Side-chain replacements in an antibody Fv against a MIP18 family-like protein

The target is a MIP18 family-like domain-containing protein from Lactobacillales: MRDDIKLNVRAKAISDQLVDQLETVYDTEIGLDIYNLGLIYEINLDADGHCKIITTFTEIACGCMDTVPNDIINALTQIDGINKVSVEVVWTPKWEVTRISRIGRAELGIAVR

The starting Fv, numbered sequentially along each chain: VH: QITLKESGPTLVKPTQTLTLTCTFSGFSLTTSELGISWIRQPPGKALEWLASINGNDLKQYNPSLKSRLTVTKDTSKNQVVLTMTNMDPVDTATYYCARRVGTYFDYWGQGTLVTVSS VL: DIQMTQSPSSLSTSVGDRVTITCRASQDGDNWLAWYQQKPGKAPKLLIYDASTLQSGVASRFSGSGSGTDFTFTISSLQPEDVATYFCQQHYLVVVTFGQGTKLEIK

Predicted starting complex, target first:
């Protein structure tokens, strides 16, 4: 799990499964998955299996705001132990290009060493 | 020696589709690190990026023009092709292809002026 | 909306003078900014990439600085062959945006 995502202990325990599912959710305007794009700010999993995601969007992702929250819900409910997913969209702090992962930069063709 | 050259029609009528070919030499489009981009410049105006394609076939388009643009490549011929639909007189410009290295353009073709007029 | 604001739009100065051109980006694209020189009837020539890295074969009188949204291009001592239009270019996400240009002339 990326060190710039805030996790509670329960979410940290299933980090690999969270990453695998989040990497299937795409910002179709950018052409990159939301995990490597750095759109996820926080993941909190409670004892009842309720998972809360705090996410943001880029300045050029207008159409994705309608679909990505549902895609997150659909992806994460596939994980054993997650019964319900809620997604909160925030714009503070503002998303920055420095949040694009090394893998994401390579996928976008901007990984210059 | 790295070279790029644009070819295609210089006069197009409104509503027609423009097809331009970039033929390049001195490098190969076989990896994600290198790409070919199309950039246009209306007479006396700023440059406007249109589209890019890299060796892994990643395609990127100017969002304001995306519905009118298609970029493809033929790596065996060292060619990249741009198609732009529904041409209008405001699309009159010099069209360049350029080699893209990550975030910038290090080699440019000489450009071809495309005039859109009835 | 992704925009580059380049200033000044034109500049007239003397051989040997220091020239400064600025670009301000509406979006913070880190150091993914380049500077180009364009002479009439010619394609742009890359001078500087990654805000401050000089392209191979470019004269050392050209330099660039800045990061984030505010960038500066400098010619330390203007030469007659430097008469041209200069453009900045940002790469922000998947979008490439050019400044409107600065036309540089000699008095």
């Amino acid at each position: 799990m990326r060190d710039d995502i805030k996790l509670n202990v329960r979410a940290k325990a299933i980090s690999d499964q969270l990453v695998d599912q989040l990497e299937t959710v795409y910002d179709t305007e950018i052409g990159l998955d939301i995990y490597n794009l750095g759109l996820i700010y926080e993941i909190n999993l409670d004892a009842d299996g309720h998972c809360k995601i705090i996410t943001t969007f880029t300045e050029i992702a207008c159409g994705c705001m309608d679909t990505v929250p549902n895609d997150i819900i659909n992806a994460l409910t596939q994980i054993d132990g997650i019964n319900k997913v809620s997604v909160e969209v925030v714009w503070t702090p503002k998303w920055e290009v420095t949040r694009i992962s090394r893998i994401g930069r390579a996928e976008l063709g901007i990984a210059v060493r | 020696q790295i070279t790029l050259k644009e070819s295609g029609p210089t006069l197009v009528k409104p509503t027609q589709t423009l097809t331009l070919t970039c033929t390049f030499s001195g490098f190969s489009l076989t990896t994600s690190e290198l790409g070919i981009s199309w950039i246009r410049q209306p007479p006396g105006k700023a440059l406007e990026w249109l589209a890019s394609i890299n060796g892994n076939d990643l395609k990127q388009y100017n969002p304001s023009l995306k519905s009118r643009l298609t970029v493809t490549k033929d790596t065996s011929k060292n060619q990249v092709v741009l198609t732009m639909t529904n041409m209008d007189p405001v699309d009159t410009a010099t069209y360049y292809c350029a080699r893209r290295v990550g975030t910038y353009f290090d080699y440019w073709g000489q450009g071809t002026l495309v005039t859109v007029s009835s | 909306d992704i925009q580059m604001t380049q200033s000044p739009s034109s500049l007239s100065t003397s051989v040997g003078d220091r020239v400064t051109i600025t670009c301000r980006a509406s979006q913070d694209g880190d150091n993914w900014l380049a500077w180009y020189q364009q002479k009439p009837g010619k394609a742009p020539k890359l001078l500087i990439y990654d805000a401050s890295t000089l392209q191979s074969g470019v004269a050392s009188r050209f330099s660039g600085s800045g990061s984030g949204t505010d960038f500066t291009f400098t010619i330390s001592s203007l030469q007659p062959e430097d008469v041209a239009t200069y453009f900045c270019q940002q790469h922000y996400l998947v979008v490439v945006t050019f400044g409107q240009g600065t036309k540089l002339e000699i008095k």

All structures and effects are computed rather than measured, and come from comparing predicted interfaces.

What does H:Q60->D do in CDR-H2? (H: and L: mark the heavy and light chains; target residues have no prefix.)

Result: Predicted affinity is about the same, so the starting Fv remains the template, the best design so far. The glutamine only grazes L108, and the aspartate only grazes E29 and I30.

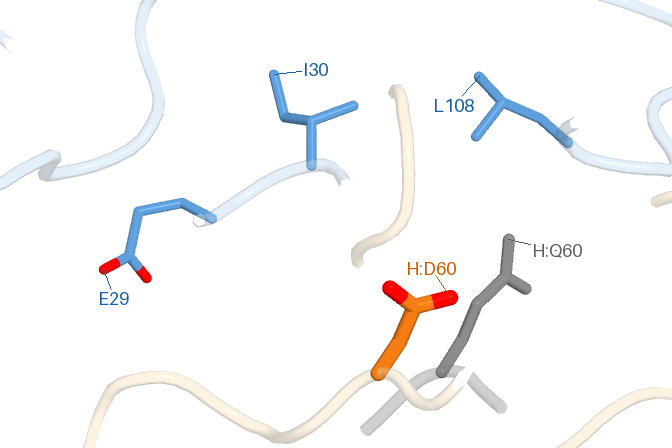
H:Q60->D near E29, I30 and L108, with the old side chain gray, the new one orange and target residues blue. The close-ups each come from a single predicted structure, whose polar contacts are dashed; only those that persist from model to model count as bonds in the text.

How does L:D30->T in CDR-L1 fare?

Result: The replacement is predicted to be harmless but brings no gain, and the template stays. The aspartate brushes V97, while threonine has no lasting contact, suggesting that the charge here contributes little.

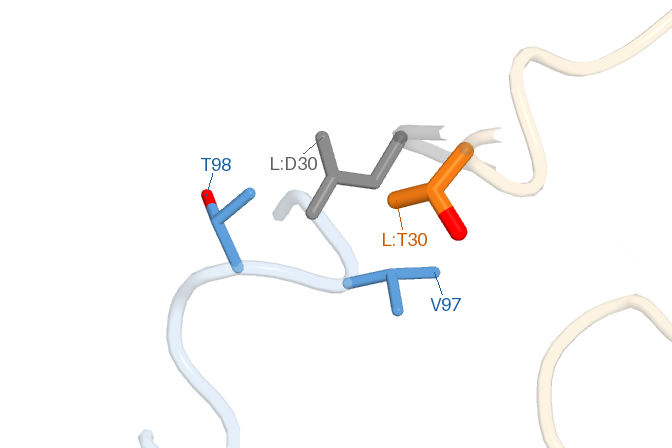
L:D30->T with V97 and T98.

What follows from H:G102->S in CDR-H3?

Result: Predicted affinity increases, and this mutant becomes the template. Glycine hardly reaches G109, whereas serine rests against A111 and hydrogen-bonds to its backbone. A small hydroxyl side chain probably suits this target loop because it can reach the main chain without crowding it.

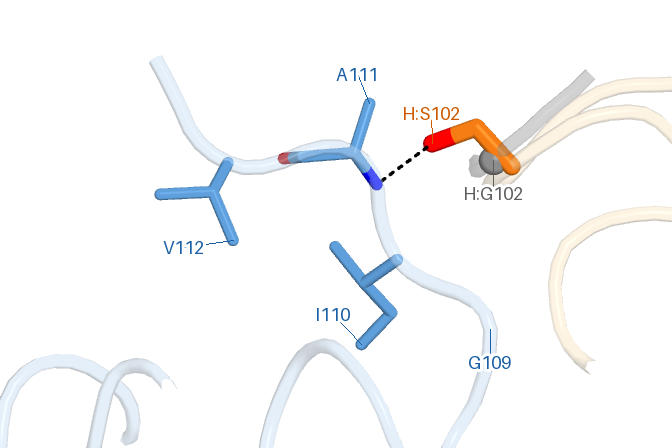
H:G102->S beside the target loop from G109 to V112.

Does L:L93->V in CDR-L3 make a difference?

Result: It is predicted to improve binding and is carried forward. Leucine lies against I30, T58, I60 and W95. Valine gives up T58 but keeps the hydrophobic partners, and neighbouring L:Y92 now meets I60. The shorter side chain may let the loop settle more snugly on this nonpolar patch.

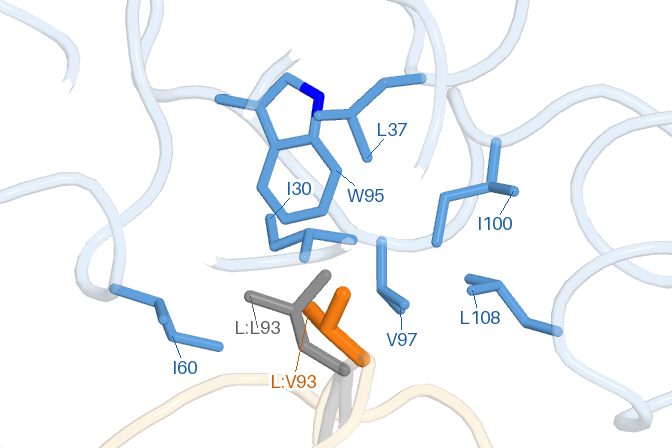
L:L93->V among target residues including I30, I60 and W95.

What happens with H:V101->Y in CDR-H3?

Result: The replacement is predicted to be helpful and joins the template. Valine has no stable hold on the target, but the larger tyrosine reaches A111. Elsewhere, H:Q60 gains a hydrogen bond to the I30 backbone, so part of the benefit may be indirect.

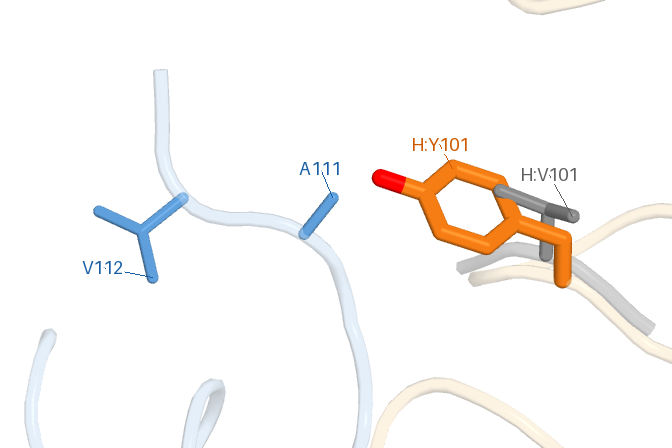
H:V101->Y with A111 and V112.

How does CDR-L3 respond to L:V94->T?

Result: Predicted affinity holds steady, and valine stays. Valine touches I30 and L108, while the similarly shaped but more polar threonine keeps only I30. The H:Q60 hydrogen bond to I30 also disappears, at no evident cost.

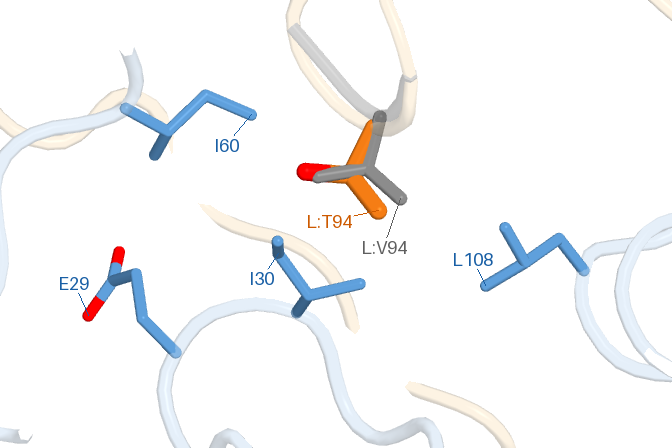
L:V94->T with E29, I30, I60 and L108.

And L:V94->K at the same position?

Result: Predicted affinity decreases sharply, so the template is unchanged. Lysine keeps I30, lets go of L108 and lies along E29, forming a salt bridge with it and a hydrogen bond to its backbone. Meanwhile L:W32 trades R105 for V97, L:V95 leaves I60, and H:Q60 loses its bond to I30. Placing a charge beside the hydrophobic patch probably costs more than the salt bridge returns.

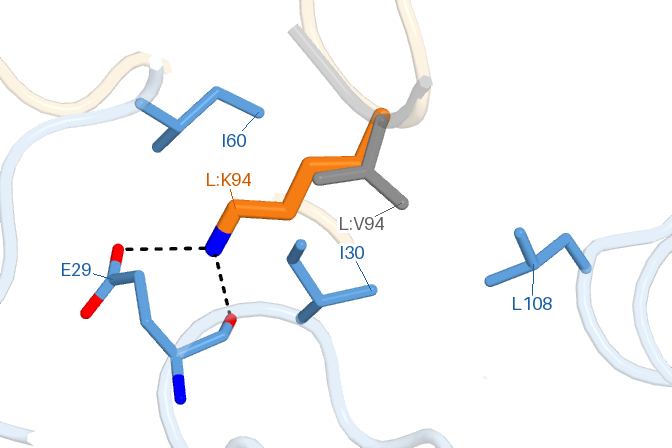
L:V94->K with E29, I30, I60 and L108.

What comes of H:Y101->F, which removes a hydroxyl from CDR-H3?

Result: It is predicted to be harmless, though the template keeps tyrosine. Phenylalanine does not maintain tyrosine's contact with A111, so that contact alone seems not to explain the earlier gain over valine.

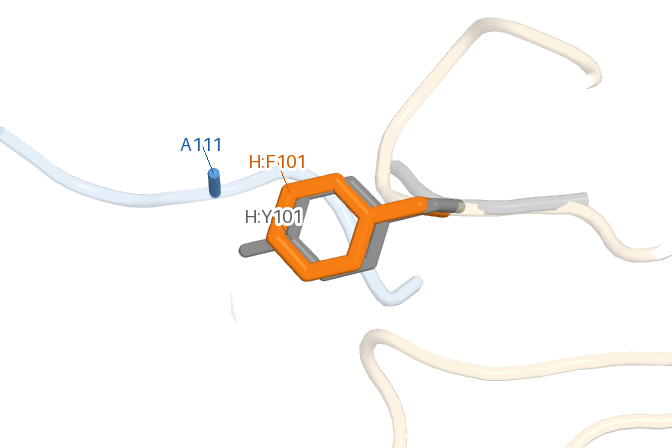
H:Y101->F beside A111.

What is the effect of L:Y92->M in CDR-L3?

Result: It is predicted to impair binding severely and is dropped. Tyrosine spans I60 and V97, while methionine holds only V97. L:Q27 loses its contact with E59 and its hydrogen bond to K94, and H:Q60 its bond to I30. New contacts of L:W32 with V97 and L:V93 with I100 do not compensate. The ring may help position neighbouring CDR-L1.

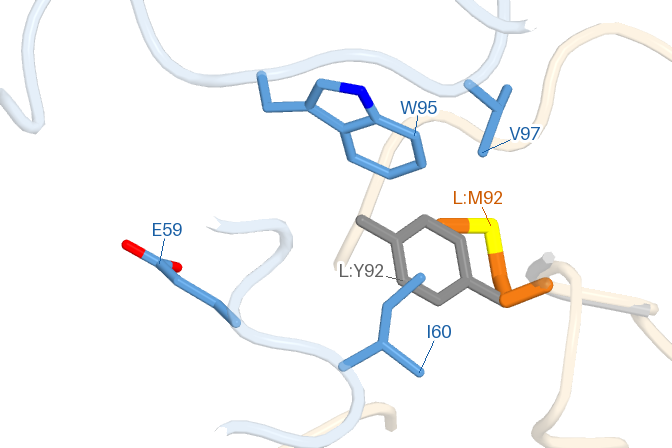
L:Y92->M with E59, I60, W95 and V97.

Where does H:N54->L in CDR-H2 lead?

Result: Predicted affinity increases, making this mutant the template. Asparagine has no regular partner on the target, whereas leucine lightly touches E107, L108 and G109. H:R100 gains a hydrogen bond to the L108 backbone as H:Q60 loses its bond to I30. Leucine's own contacts are faint, so it may act by helping the heavy chain sit against this helix end.

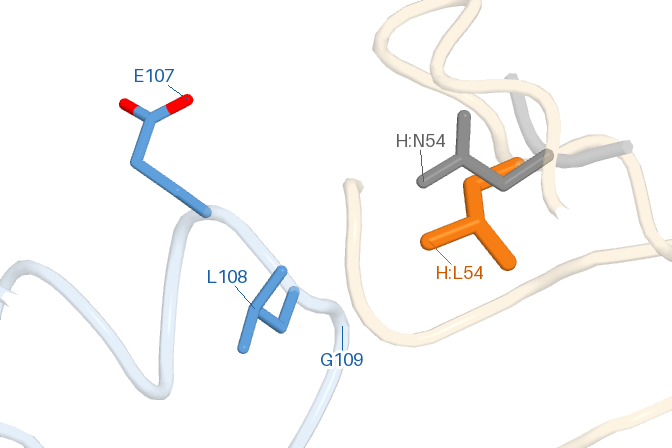
H:N54->L with E107, L108 and G109.

How does an aromatic ring fare in CDR-L3, with L:V94->F?

Result: Predicted affinity barely moves, and valine is retained. Phenylalanine keeps I30 and exchanges L108 for E29 and I60, while L:W32 picks up V97. There seems to be room for bulk here, but no reward for it.

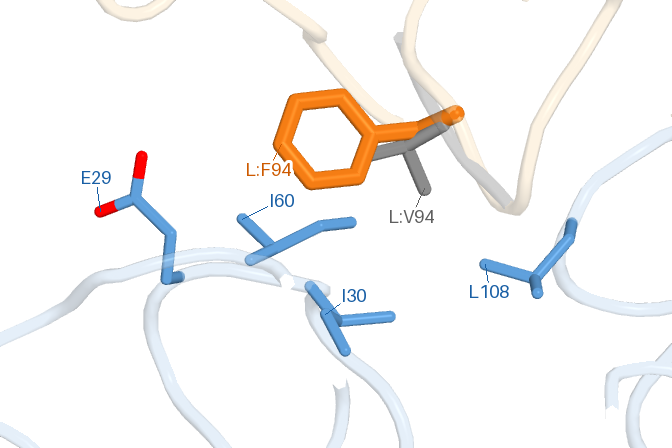
L:V94->F with E29, I30, I60 and L108.

What does L:G29->F do in CDR-L1?

Result: The replacement is predicted to be very harmful and is set aside. Glycine skims V97, but phenylalanine finds no consistent contact, and the Fv shifts on the target. H:E33 and H:S102 no longer lie against A111, and L:I2 leaves I60. New hydrogen bonds (H:Q60 to the L108 backbone, H:R100 to the G109 backbone) and a salt bridge from L:D30 to R113 do not offset this. The loop may need glycine's small size or flexibility.

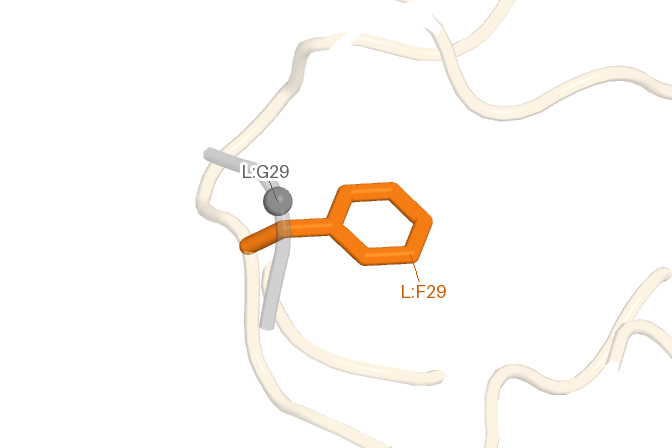
L:G29->F, with the old binder laid onto the new pose and no target residue close enough to draw.

Does H:L58->F in CDR-H2 change anything?

Result: It is predicted to be neutral, so leucine stays. Both side chains rest on L108. The ring also reaches G31, and H:Q60 regains its bond to I30, but these additions bring no clear advantage.

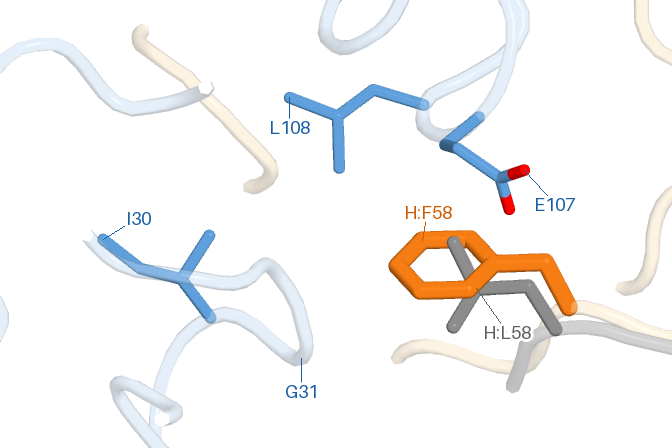
H:L58->F with I30, G31, E107 and L108.

What about L:V93->I in CDR-L3?

Result: Predicted affinity is essentially unchanged, as is the template. Isoleucine keeps I30, I60 and W95 and adds T58, while L:Q27 loses its hydrogen bond to K94. Isoleucine matches valine where leucine fell short in an earlier template, which hints that branching next to the backbone matters more than size.

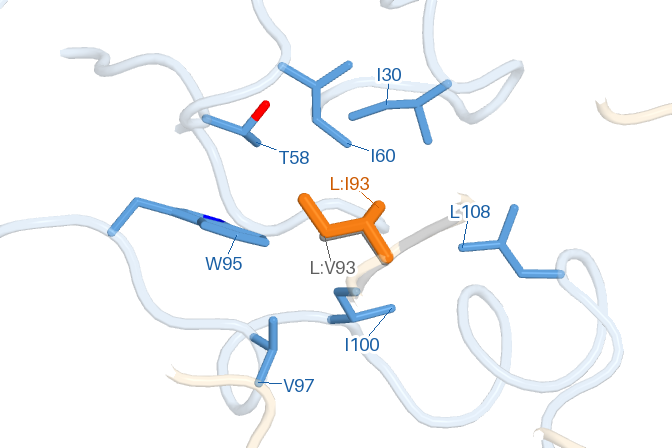
L:V93->I among target residues including I30, T58, I60 and W95.

How does L:Y92->L in CDR-L3 turn out?

Result: Predicted affinity decreases greatly, and tyrosine stays. Leucine holds neither I60 nor V97, L:Q27 parts from E59 and K94, and L:V95 leaves I60. Hydrophobicity alone apparently cannot replace the reach and flat face of tyrosine.

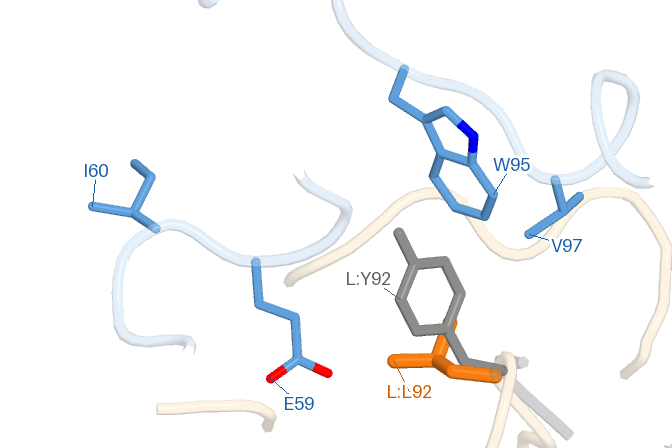
L:Y92->L with E59, I60, W95 and V97.

What happens in CDR-H3 with H:S102->V?

Result: This replacement is predicted to impair binding and is not kept. Valine leans on I110 instead of A111 and has no hydroxyl to form serine's hydrogen bond. H:E33 also loses A111. Together with the glycine comparison, this suggests that the bond to the backbone is serine's advantage.

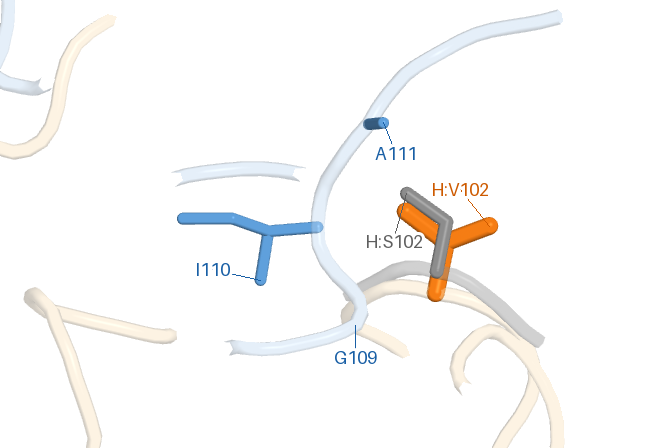
H:S102->V with G109, I110 and A111.

What does L:Y92->K bring to CDR-L3?

Result: It is predicted to be harmful, and the template stands. Lysine loses I60 and V97 without finding another partner. L:Q27 again parts from E59 and K94, and L:I2 leaves I60, although L:W32 gains V97. The contacts do not explain why the penalty is milder than with methionine or leucine.

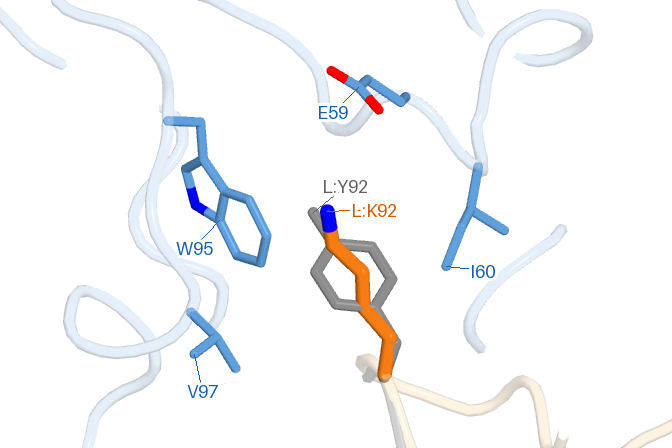
L:Y92->K with E59, I60, W95 and V97.

The best design overall is H:N54->L + H:V101->Y + H:G102->S + L:L93->V, with predicted affinity far above that of the start and a confidently modelled interface: VH: QITLKESGPTLVKPTQTLTLTCTFSGFSLTTSELGISWIRQPPGKALEWLASILGNDLKQYNPSLKSRLTVTKDTSKNQVVLTMTNMDPVDTATYYCARRYSTYFDYWGQGTLVTVSS VL: DIQMTQSPSSLSTSVGDRVTITCRASQDGDNWLAWYQQKPGKAPKLLIYDASTLQSGVASRFSGSGSGTDFTFTISSLQPEDVATYFCQQHYVVVVTFGQGTKLEIK

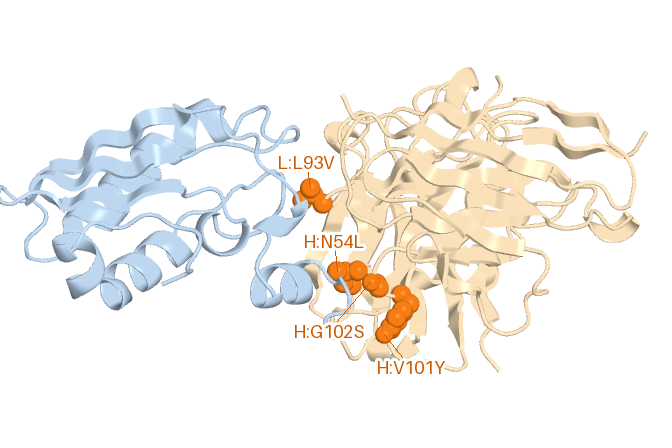
The final complex, with the target pale blue, the binder pale orange and side chains that differ from the start as orange spheres.

The predictions favor a light chain that covers the target's hydrophobic surface at I30, I60, W95 and V97. That means tyrosine at L:92, a branched valine or isoleucine at L:93, and an uncharged residue at L:94, where valine, threonine and phenylalanine all serve. L:I2 and L:V95 add cover on I60.

On the heavy chain, they favor hydrogen bonds to the target backbone between A106 and A111. H:S32, H:N56, H:R100 and H:S102 supply these, though only the last is varied here. Leucine is preferred to asparagine at H:54, an aromatic ring suits H:101, and either leucine or phenylalanine at H:58 covers L108.

They disfavor methionine, leucine or lysine at L:92, lysine at L:94, a bulky ring in place of L:G29, and loss of the hydroxyl at H:102. An added salt bridge is no reason to expect tighter binding when the packing around it is disturbed.